Shaping a minibinder for a Rhizobium tautomerase family protein

The target is a tautomerase family protein from Rhizobium. The site lies mostly along two of its helices, and the binder is a helical miniprotein of 94 residues.

Target sequence: MPLYNIMTRANSLSSETKAALAAELTAFHSRFADVPTKWVHIVFLDYAADSGFSNGSPSPTVTLTLLIRSGRSAEYKRQLLAKIWELLQAATNAPDEEIVISLQEGDASNAMEMGKILPDVAAR

Starting binder: HELSAEEAAEVLIARLEELLTSPEGEEAVRRLKEAIEAGDVAAVREYAAQVIEELHKAPPTSDSLRIAFFLRVFLRSGSTSQEAVNEMLRKAVQ

Predicted starting complex, target first:
């Protein structure tokens, strides 16, 4: 962790934009959380043109799910979400009503990376 | 209202000067400004990469994240055209 899943309508983001967004999210998150960049993983998932809905209508809906280790303060998480929002909006140029970001927390003991169970976070 | 490339460059440089106050950051911004003014696209690419590195060292803001993102899109495009520089400038300051 951090683990990002970013879902957008097929063909809405170029491969160059995905690469730039992944690089900038990785750099930001690594510095913000004080974690090595090798712990940051990002997957883009394209969905079919007829599979996105917002407000009950077809939409090029943008979703981002982020899984982090539990133990960060509410203020830390609020600031994290705000900065991720800025990057995602810049990359997609989508209006606010078409973007949703979900932050999920899990125990470090339930996660394994690079062949090892993750250590607990420092309290903030 | 769409900014001219010259207006966008002025806005970008002013924001970068505000965001990057270390000696290394100030040098990177000065070199980027000179490259833009000279129309030297290869130098723009070189110093844009240095500006991104310095932005990653500074506290993140809405402006710093947006600027770093659009500089990186420009770099990944591989373009050597003045039109690509102009597009990057306009997007970075919107």
């Amino acid at each position: 962790m951090p683990l990002y899943n970013i879902m957008t309508r097929a063909n809405s983001l170029s491969s160059e934009t995905k690469a730039a967004l992944a690089a900038e999210l990785t750099a930001f998150h690594s510095r913000f959380a004080d974690v090595p960049t090798k712990w940051v993983h990002i997957v883009f998932l394209d969905y079919a043109a007829d599979s996105g809905f917002s407000n009950g209508s077809p939409s090029p809906t943008v979703t981002l799910t982020l899984l982090i280790r539990s133990g960060r303060s509410a203020e830390y998480k609020r600031q994290l979400l705000a900065k991720i929002w800025e990057l995602l909006q810049a990359a997609t140029n989508a209006p606010d009503e078409e973007i949703v970001i979900s932050l999920q927390e899990g125990d470090a003991s339930n996660a394994m990376e690079m062949g090892k169970i993750l250590p607990d976070v420092a309290a903030r | 209202h769409e900014l001219s490339a010259e207006e966008a460059a002025e806005v970008l440089i002013a924001r970068l000067e505000e965001l990057l106050t270390s000696p290394e950051g100030e040098e990177a911004v000065r070199r980027l400004k000179e490259a833009i003014e000279a129309g030297d696209v290869a130098a723009v690419r070189e110093y844009a990469a240095q500006v991104i590195e310095e932005l990653h060292k500074a506290p993140p803001t809405s402006d710093s994240l947006r600027i770093a993102f659009f500089l990186r899109v420009f770099l990944r495009s591989g373009s050597t055209s003045q039109e690509a520089v102009n597009e990057m400038l306009r997007k970075a300051v919107q």

One stretch of the target's site runs from Glu16 to Arg31, the other from Lys83 to Asn93. Each mutant below changes the binder and is compared with the working design, the best version up to that point. Every structure and outcome here comes from computer prediction, not from measurement at the bench.

What does Pro60→Asp + Leu65→Met do? The binder's loop residue Pro60 rests on the target's Phe28, while Leu65, in the fourth helix, sits against the target's Phe28, Lys83 and Leu87. Computed binding goes down sharply. Asp60 forms a salt bridge with the target's Arg31 and a backbone hydrogen bond to Lys83, but neither new residue touches Phe28. Losing that nonpolar contact may outweigh the polar gains.

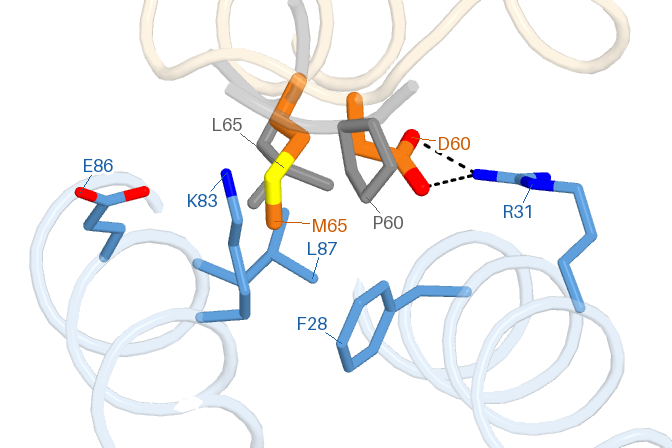
Pro60→Asp + Leu65→Met near the target's Phe28, Arg31, Lys83 and Leu87, with old side chains in gray, new ones in orange and target residues in blue. Here and below, any dashes link polar atoms that lie close in one sampled model; the text follows the consensus of the predictions, so the two can differ.

How about Arg72→His + Gln94→Arg? The binder's Arg72 lies along the target's Ala20, Ala23 and Glu24, forming a salt bridge with the last, and Gln94 has no lasting contact. Computed binding goes up, and this becomes the working design. His72 keeps Ala20 and hydrogen bonds to Glu24, which the binder's His56 now also leans against. A compact ring may suit this spot better than a long, flexible chain. Arg94 makes no firm contact, though a contribution from it cannot be excluded.

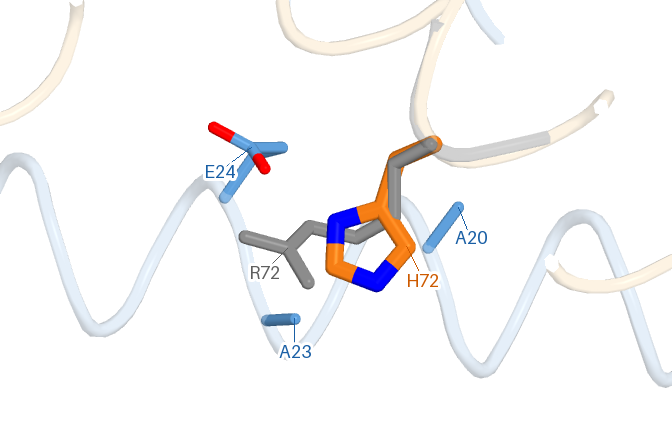
Arg72→His beside the target's Ala20, Ala23 and Glu24.

What happens with Leu65→Trp + Phe70→Met? Leu65 occupies the patch formed by the target's Phe28, Lys83 and Leu87, and the binder's Phe70 touches the target's Ala90. Computed binding goes down a long way, and the binder can no longer be placed reliably. Tryptophan may be too bulky for the patch, but either swap could be responsible.

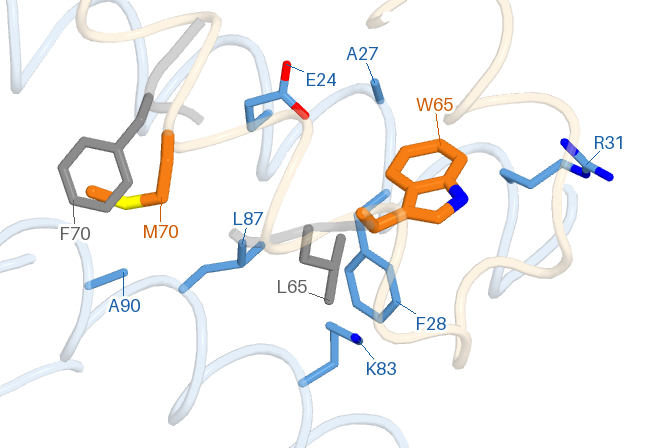
Leu65→Trp + Phe70→Met with target residues including Phe28, Lys83, Leu87 and Ala90.

And Leu65→Glu + Phe70→Val? These replace the same leucine on the target's Phe28 patch and the same ring beside its Ala90. Again computed binding goes down steeply, with no trustworthy picture of the complex. Although the target's Lys83 is nearby, a charge is probably costly against Phe28 and Leu87, and valine has less reach than phenylalanine.

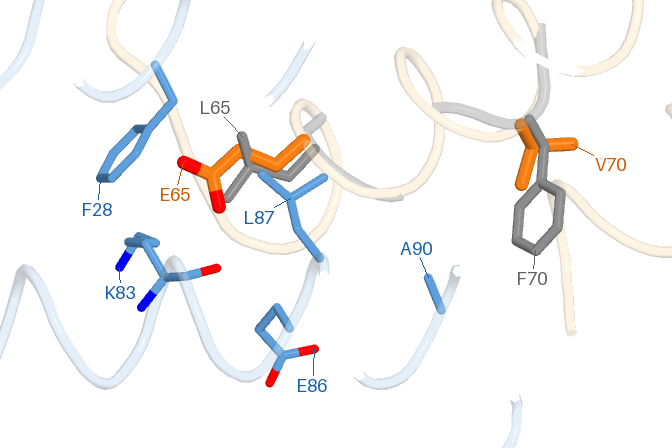
Leu65→Glu + Phe70→Val, overlaid on the working design's pose, near the target's Phe28, Lys83, Leu87 and Ala90.

How does the loop respond to Pro60→Lys + Thr61→Glu? Pro60 contacts the target's Phe28, and Thr61 only grazes its Lys83. Computed binding goes down by a wide margin. Lys60 lies against the target's Arg31 and Phe32 instead of Phe28, Glu61 still only grazes Lys83, and the binder's Ser62 loses its close fit with the target's Glu86. A positive charge beside Arg31 is a plausible liability.

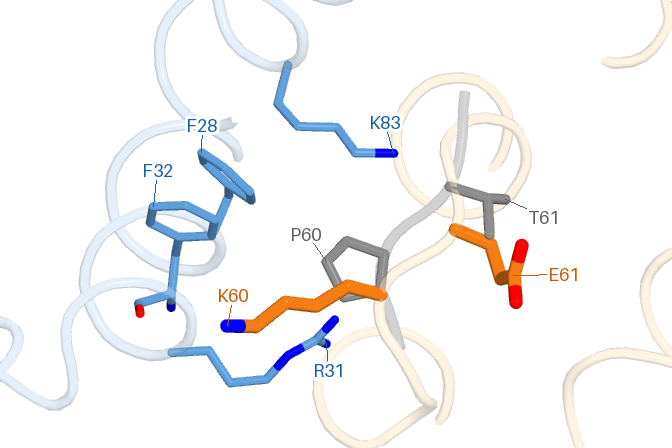
Pro60→Lys + Thr61→Glu near the target's Phe28, Arg31, Phe32 and Lys83.

What comes of Ile52→Ala + Ser77→Gln? Both binder residues are on the fringe, Ile52 brushing the target's Glu24 and Ser77 its Glu16. The result is that computed binding goes down heavily. Ala52 loses touch with the target and Gln77 stays marginal, while the binder's His56 leaves the target's Ala27 and its Phe69 picks up Glu24. These small shifts hardly explain the drop; perhaps Ile52 supports the binder's own fold.

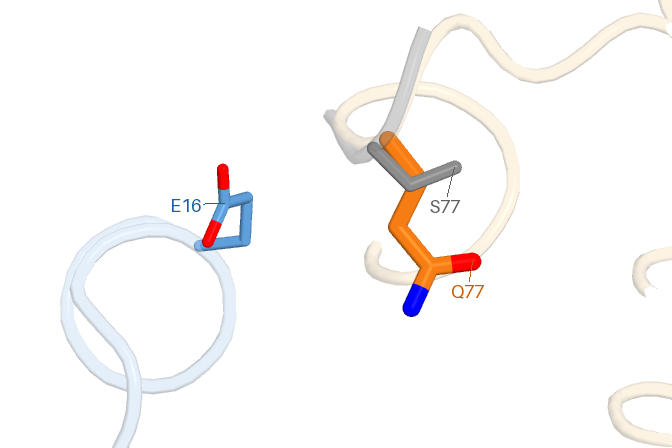
Ser77→Gln next to the target's Glu16.

What about Pro60→Asp + Arg76→Leu? Pro60 rests on the target's Phe28, and Arg76, in the fourth helix, now lies over its Glu16 and Ala19. Computed binding goes up, so both swaps join the working design. Asp60 bridges to the target's Arg31 while staying against Phe28, and Leu76 adds Ala20 to the arginine's contacts. The binder's His56 shifts its snug fit from Glu24 and Ala27 to Arg31. Charge pairing and a greasy side chain over alanines could both help. Since Asp60 also appears in the first mutant, its effect may depend on its partners.

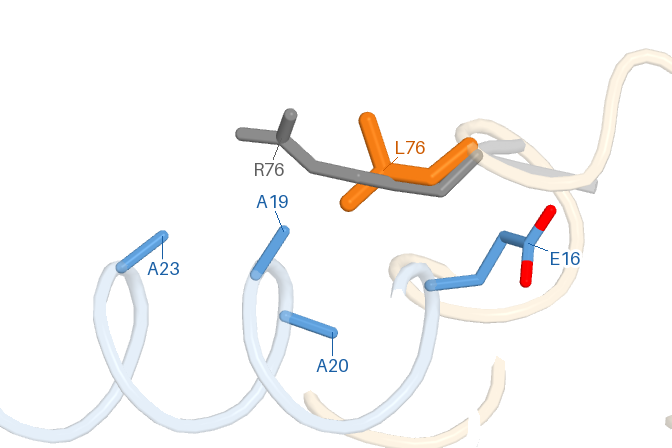
Arg76→Leu beside the target's Glu16, Ala19, Ala20 and Ala23.

Does Ser4→Thr + Ala42→Glu matter? Neither Ser4, near the binder's amino terminus, nor Ala42, in its third helix, engages the target. Computed binding holds about level, and the working design stays. The new residues make no lasting contact either, which probably explains the indifference.

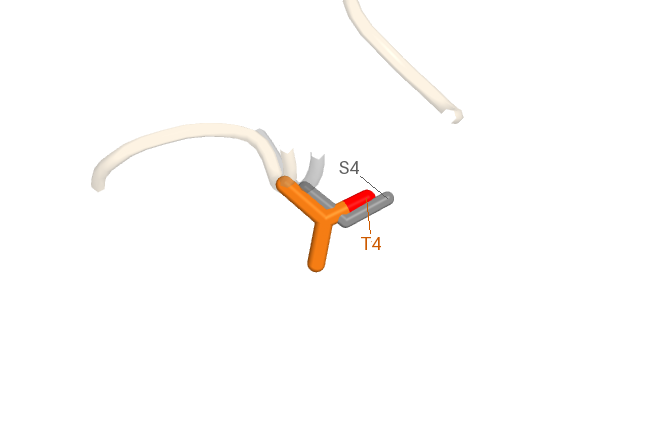
Ser4→Thr, with no target residue close enough to draw.

What is the effect of His56→Phe + Ala68→Gln? The binder's His56, in the third helix, hydrogen bonds to the target's Glu24, lies against Arg31 and bonds to it through the backbone. Ala68 just brushes Glu24. Computed binding goes down drastically, leaving the binder's position uncertain. Phenylalanine cannot supply histidine's side-chain hydrogen bond, and glutamine may crowd the same area.

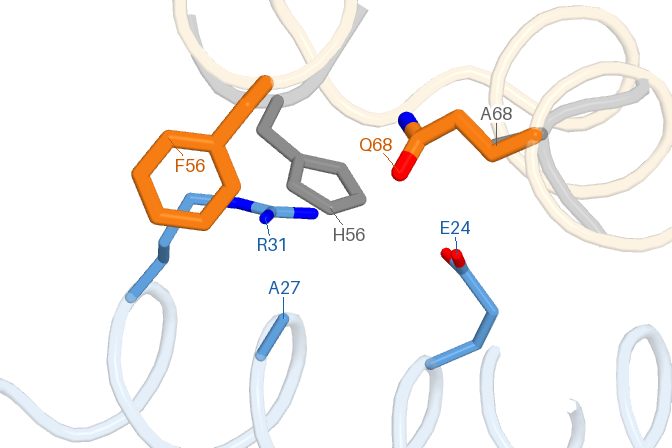
His56→Phe + Ala68→Gln near the target's Glu24, Ala27 and Arg31.

Does anything follow from His1→Ser + Glu26→Lys? The binder's first residue and Glu26, in its second helix, have no regular contact with the target. Computed binding is essentially unchanged, and neither swap is kept. Both replacements stay out of the interface, so even a charge reversal seems tolerable there.

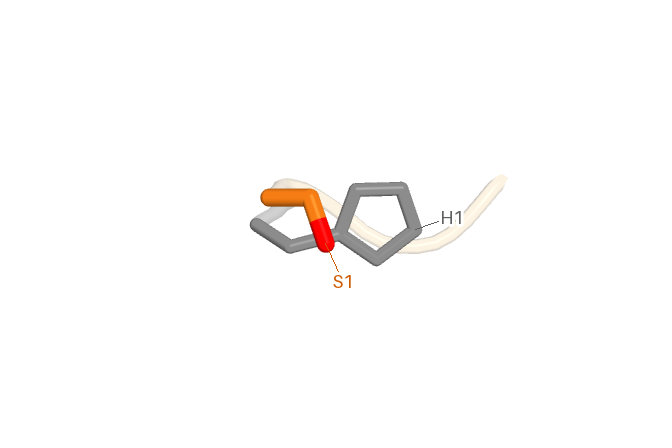
His1→Ser, with no target residue within drawing range.

And what of Ala42→Glu + Ala84→Gly? These alanines belong to the binder's third and fifth helices, and neither meets the target. Computed binding stays about where it is, as does the working design. The new residues form no contacts, and glycine's tendency to loosen a helix has no evident cost here.

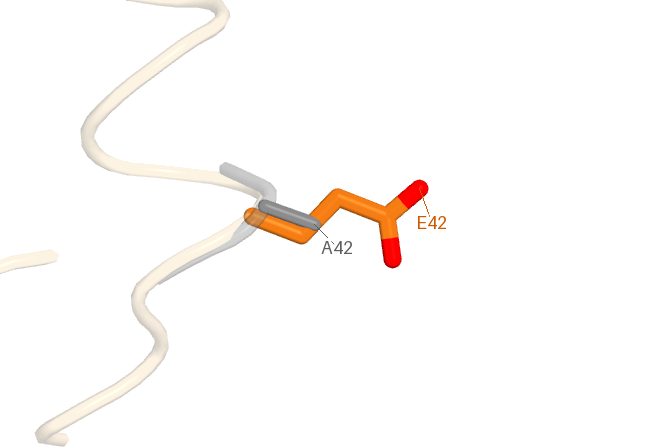
Ala42→Glu, with no target residue nearby to show.

Where does His56→Gln + Ser77→Arg lead? His56 links the target's Glu24 and Arg31, while Ser77 skims its Glu16. Computed binding goes down. Gln56 still lies against Arg31 but loses the hydrogen bonds to both Glu24 and Arg31, and Arg77 settles against Glu16 without a salt bridge. The added contact probably fails to repay the lost bonds.

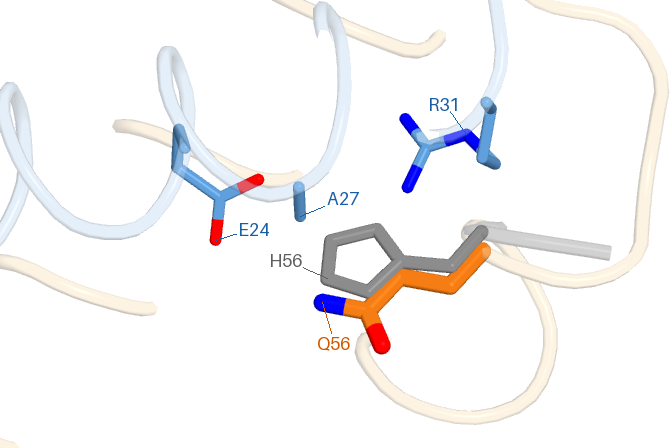
His56→Gln beside the target's Glu24, Ala27 and Arg31.

How does Leu65→Tyr + Arg94→Leu fare? Leu65 meets the target's Phe28, Lys83 and Leu87, and the binder's terminal Arg94 lightly touches the target's Asn93. Here computed binding goes down. Tyr65 keeps Phe28 and Leu87 but trades Lys83 for Ala27, and Leu94 has no lasting contact. The binder's Asp60 loses both Phe28 and its salt bridge to Arg31, suggesting that the larger ring displaces the neighboring loop.

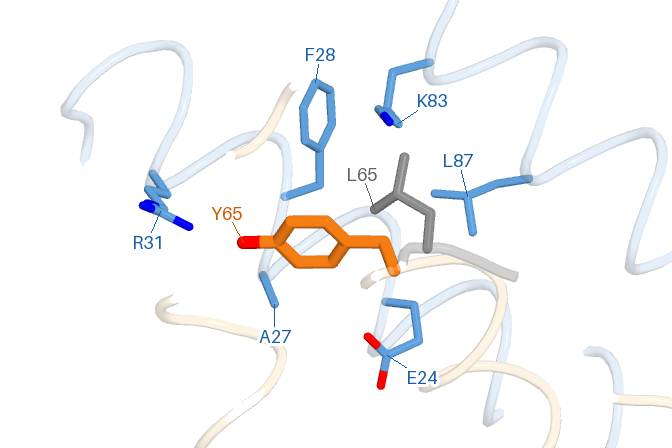
Leu65→Tyr among target residues including Ala27, Phe28, Arg31, Lys83 and Leu87.

What does His56→Trp + Leu65→Ser bring? His56 bonds to the target's Glu24 and Arg31, and Leu65 covers its Phe28 patch. Computed binding goes down a great deal. Trp56 keeps those hydrogen bonds and lies against Glu24 and Ala27. Ser65 hydrogen bonds to the target's Lys83 but gives up Phe28 and Leu87, and the binder's Asp60 switches its salt bridge from Arg31 to Lys83. The uncovered nonpolar patch is the likeliest cause.

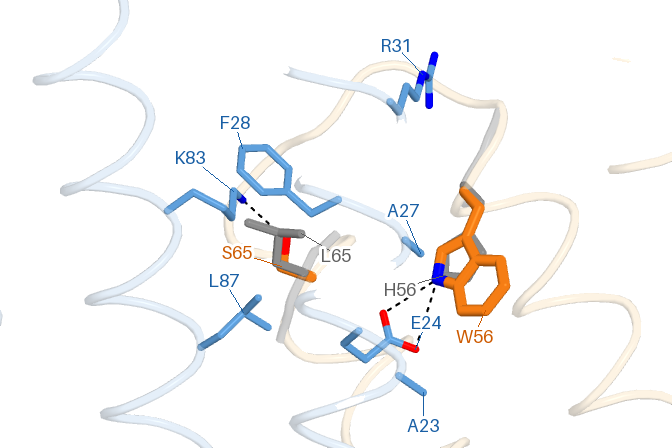
His56→Trp + Leu65→Ser with target residues including Glu24, Ala27, Phe28, Arg31, Lys83 and Leu87.

What happens under Phe69→Ser + His72→Met? The binder's Phe69 spans both target helices, touching Ala20, Leu21, Ala90 and Ala91, while His72 touches Ala20 and hydrogen bonds to Glu24. Computed binding goes down severely, and no dependable arrangement emerges. Serine probably leaves a hollow where the ring sat, and methionine cannot replace histidine's bond.

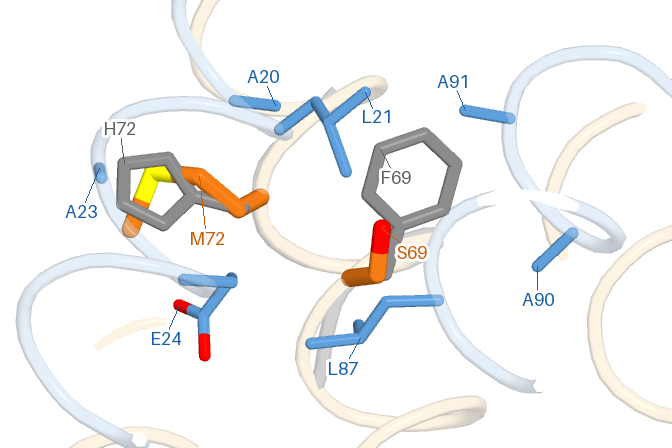
Phe69→Ser + His72→Met, overlaid on the working design's pose, near the target's Ala20, Leu21, Glu24, Ala90 and Ala91.

How about Val73→Ile + Leu76→Asp? The binder's Val73 rests on the target's Ala20, and Leu76 covers its Glu16, Ala19 and Ala20. Computed binding goes far down. Ile73 keeps Ala20 and adds the target's Thr17, but Asp76 retains only a faint touch on Ala20. A short acidic side chain likely covers the alanines poorly and is repelled by Glu16.

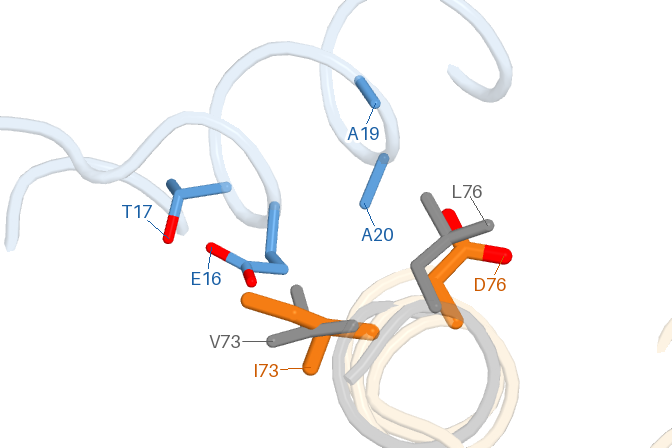
Val73→Ile + Leu76→Asp beside the target's Glu16, Thr17, Ala19 and Ala20.

What does Leu65→Met + Ala68→Arg do? Leu65 sits on the target's Phe28, Lys83 and Leu87, and Ala68 is at the edge of its Glu24. Computed binding goes down. Met65 keeps leucine's partners and Arg68 gains a salt bridge to Glu24, though the binder's His56 no longer lies against the target's Arg31. The contacts offer no clear explanation; methionine's flexibility or crowding around Glu24 might contribute.

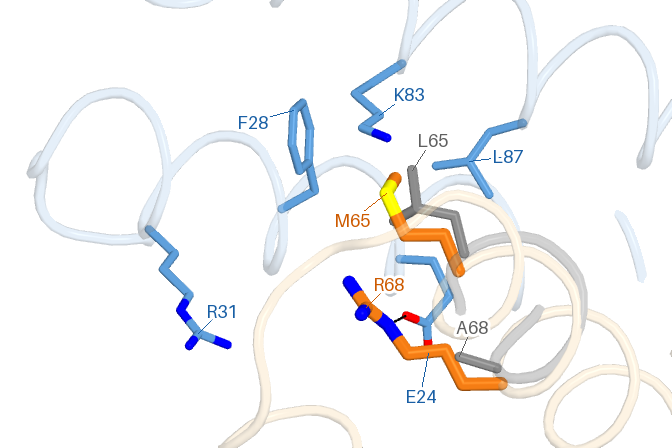
Leu65→Met + Ala68→Arg near the target's Glu24, Phe28, Arg31, Lys83 and Leu87.

The best design overall carries Pro60→Asp + Arg72→His + Arg76→Leu + Gln94→Arg. Its computed binding is far above that of the start, and its interface is predicted with confidence.

Final binder: HELSAEEAAEVLIARLEELLTSPEGEEAVRRLKEAIEAGDVAAVREYAAQVIEELHKAPDTSDSLRIAFFLHVFLLSGSTSQEAVNEMLRKAVR

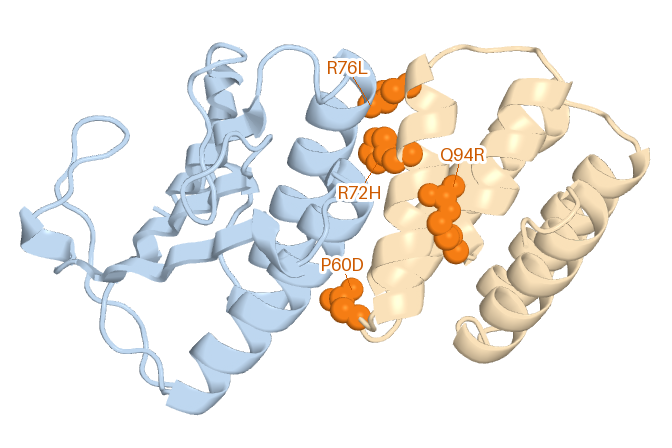
The whole final complex, with the target in pale blue, the binder in pale orange and side chains that differ from the start as orange spheres.

What does this target want? Because the swaps come in pairs, lessons about single positions are inferences. The predictions favor a nonpolar strip along the binder's fourth helix: leucine at 65 against the target's Phe28, Lys83 and Leu87, phenylalanine at 69 between the two target helices, phenylalanine at 70 on Ala90, and valine at 73 and leucine at 76 over the area around Ala20. Beside that strip, they favor binder histidines at 56 and 72 hydrogen bonding to the target's Glu24, an aspartate at 60 that pairs with Arg31 while staying against Phe28, and Ser62 fitted against the target's Glu86.

The predictions argue against replacing the binder's Leu65, whether with something larger, more flexible or polar, and against stripping the ring from 69. They also disfavor lysine at 60, aspartate at 76, longer side chains at 68, trimming Ile52 and losing the hydrogen bond from 56 to the target's Glu24. A new salt bridge is no guarantee of better computed binding, especially when nonpolar contact is lost with it. Binder positions 1, 4, 26, 42 and 84, outside the interface, make little difference in the swaps tried.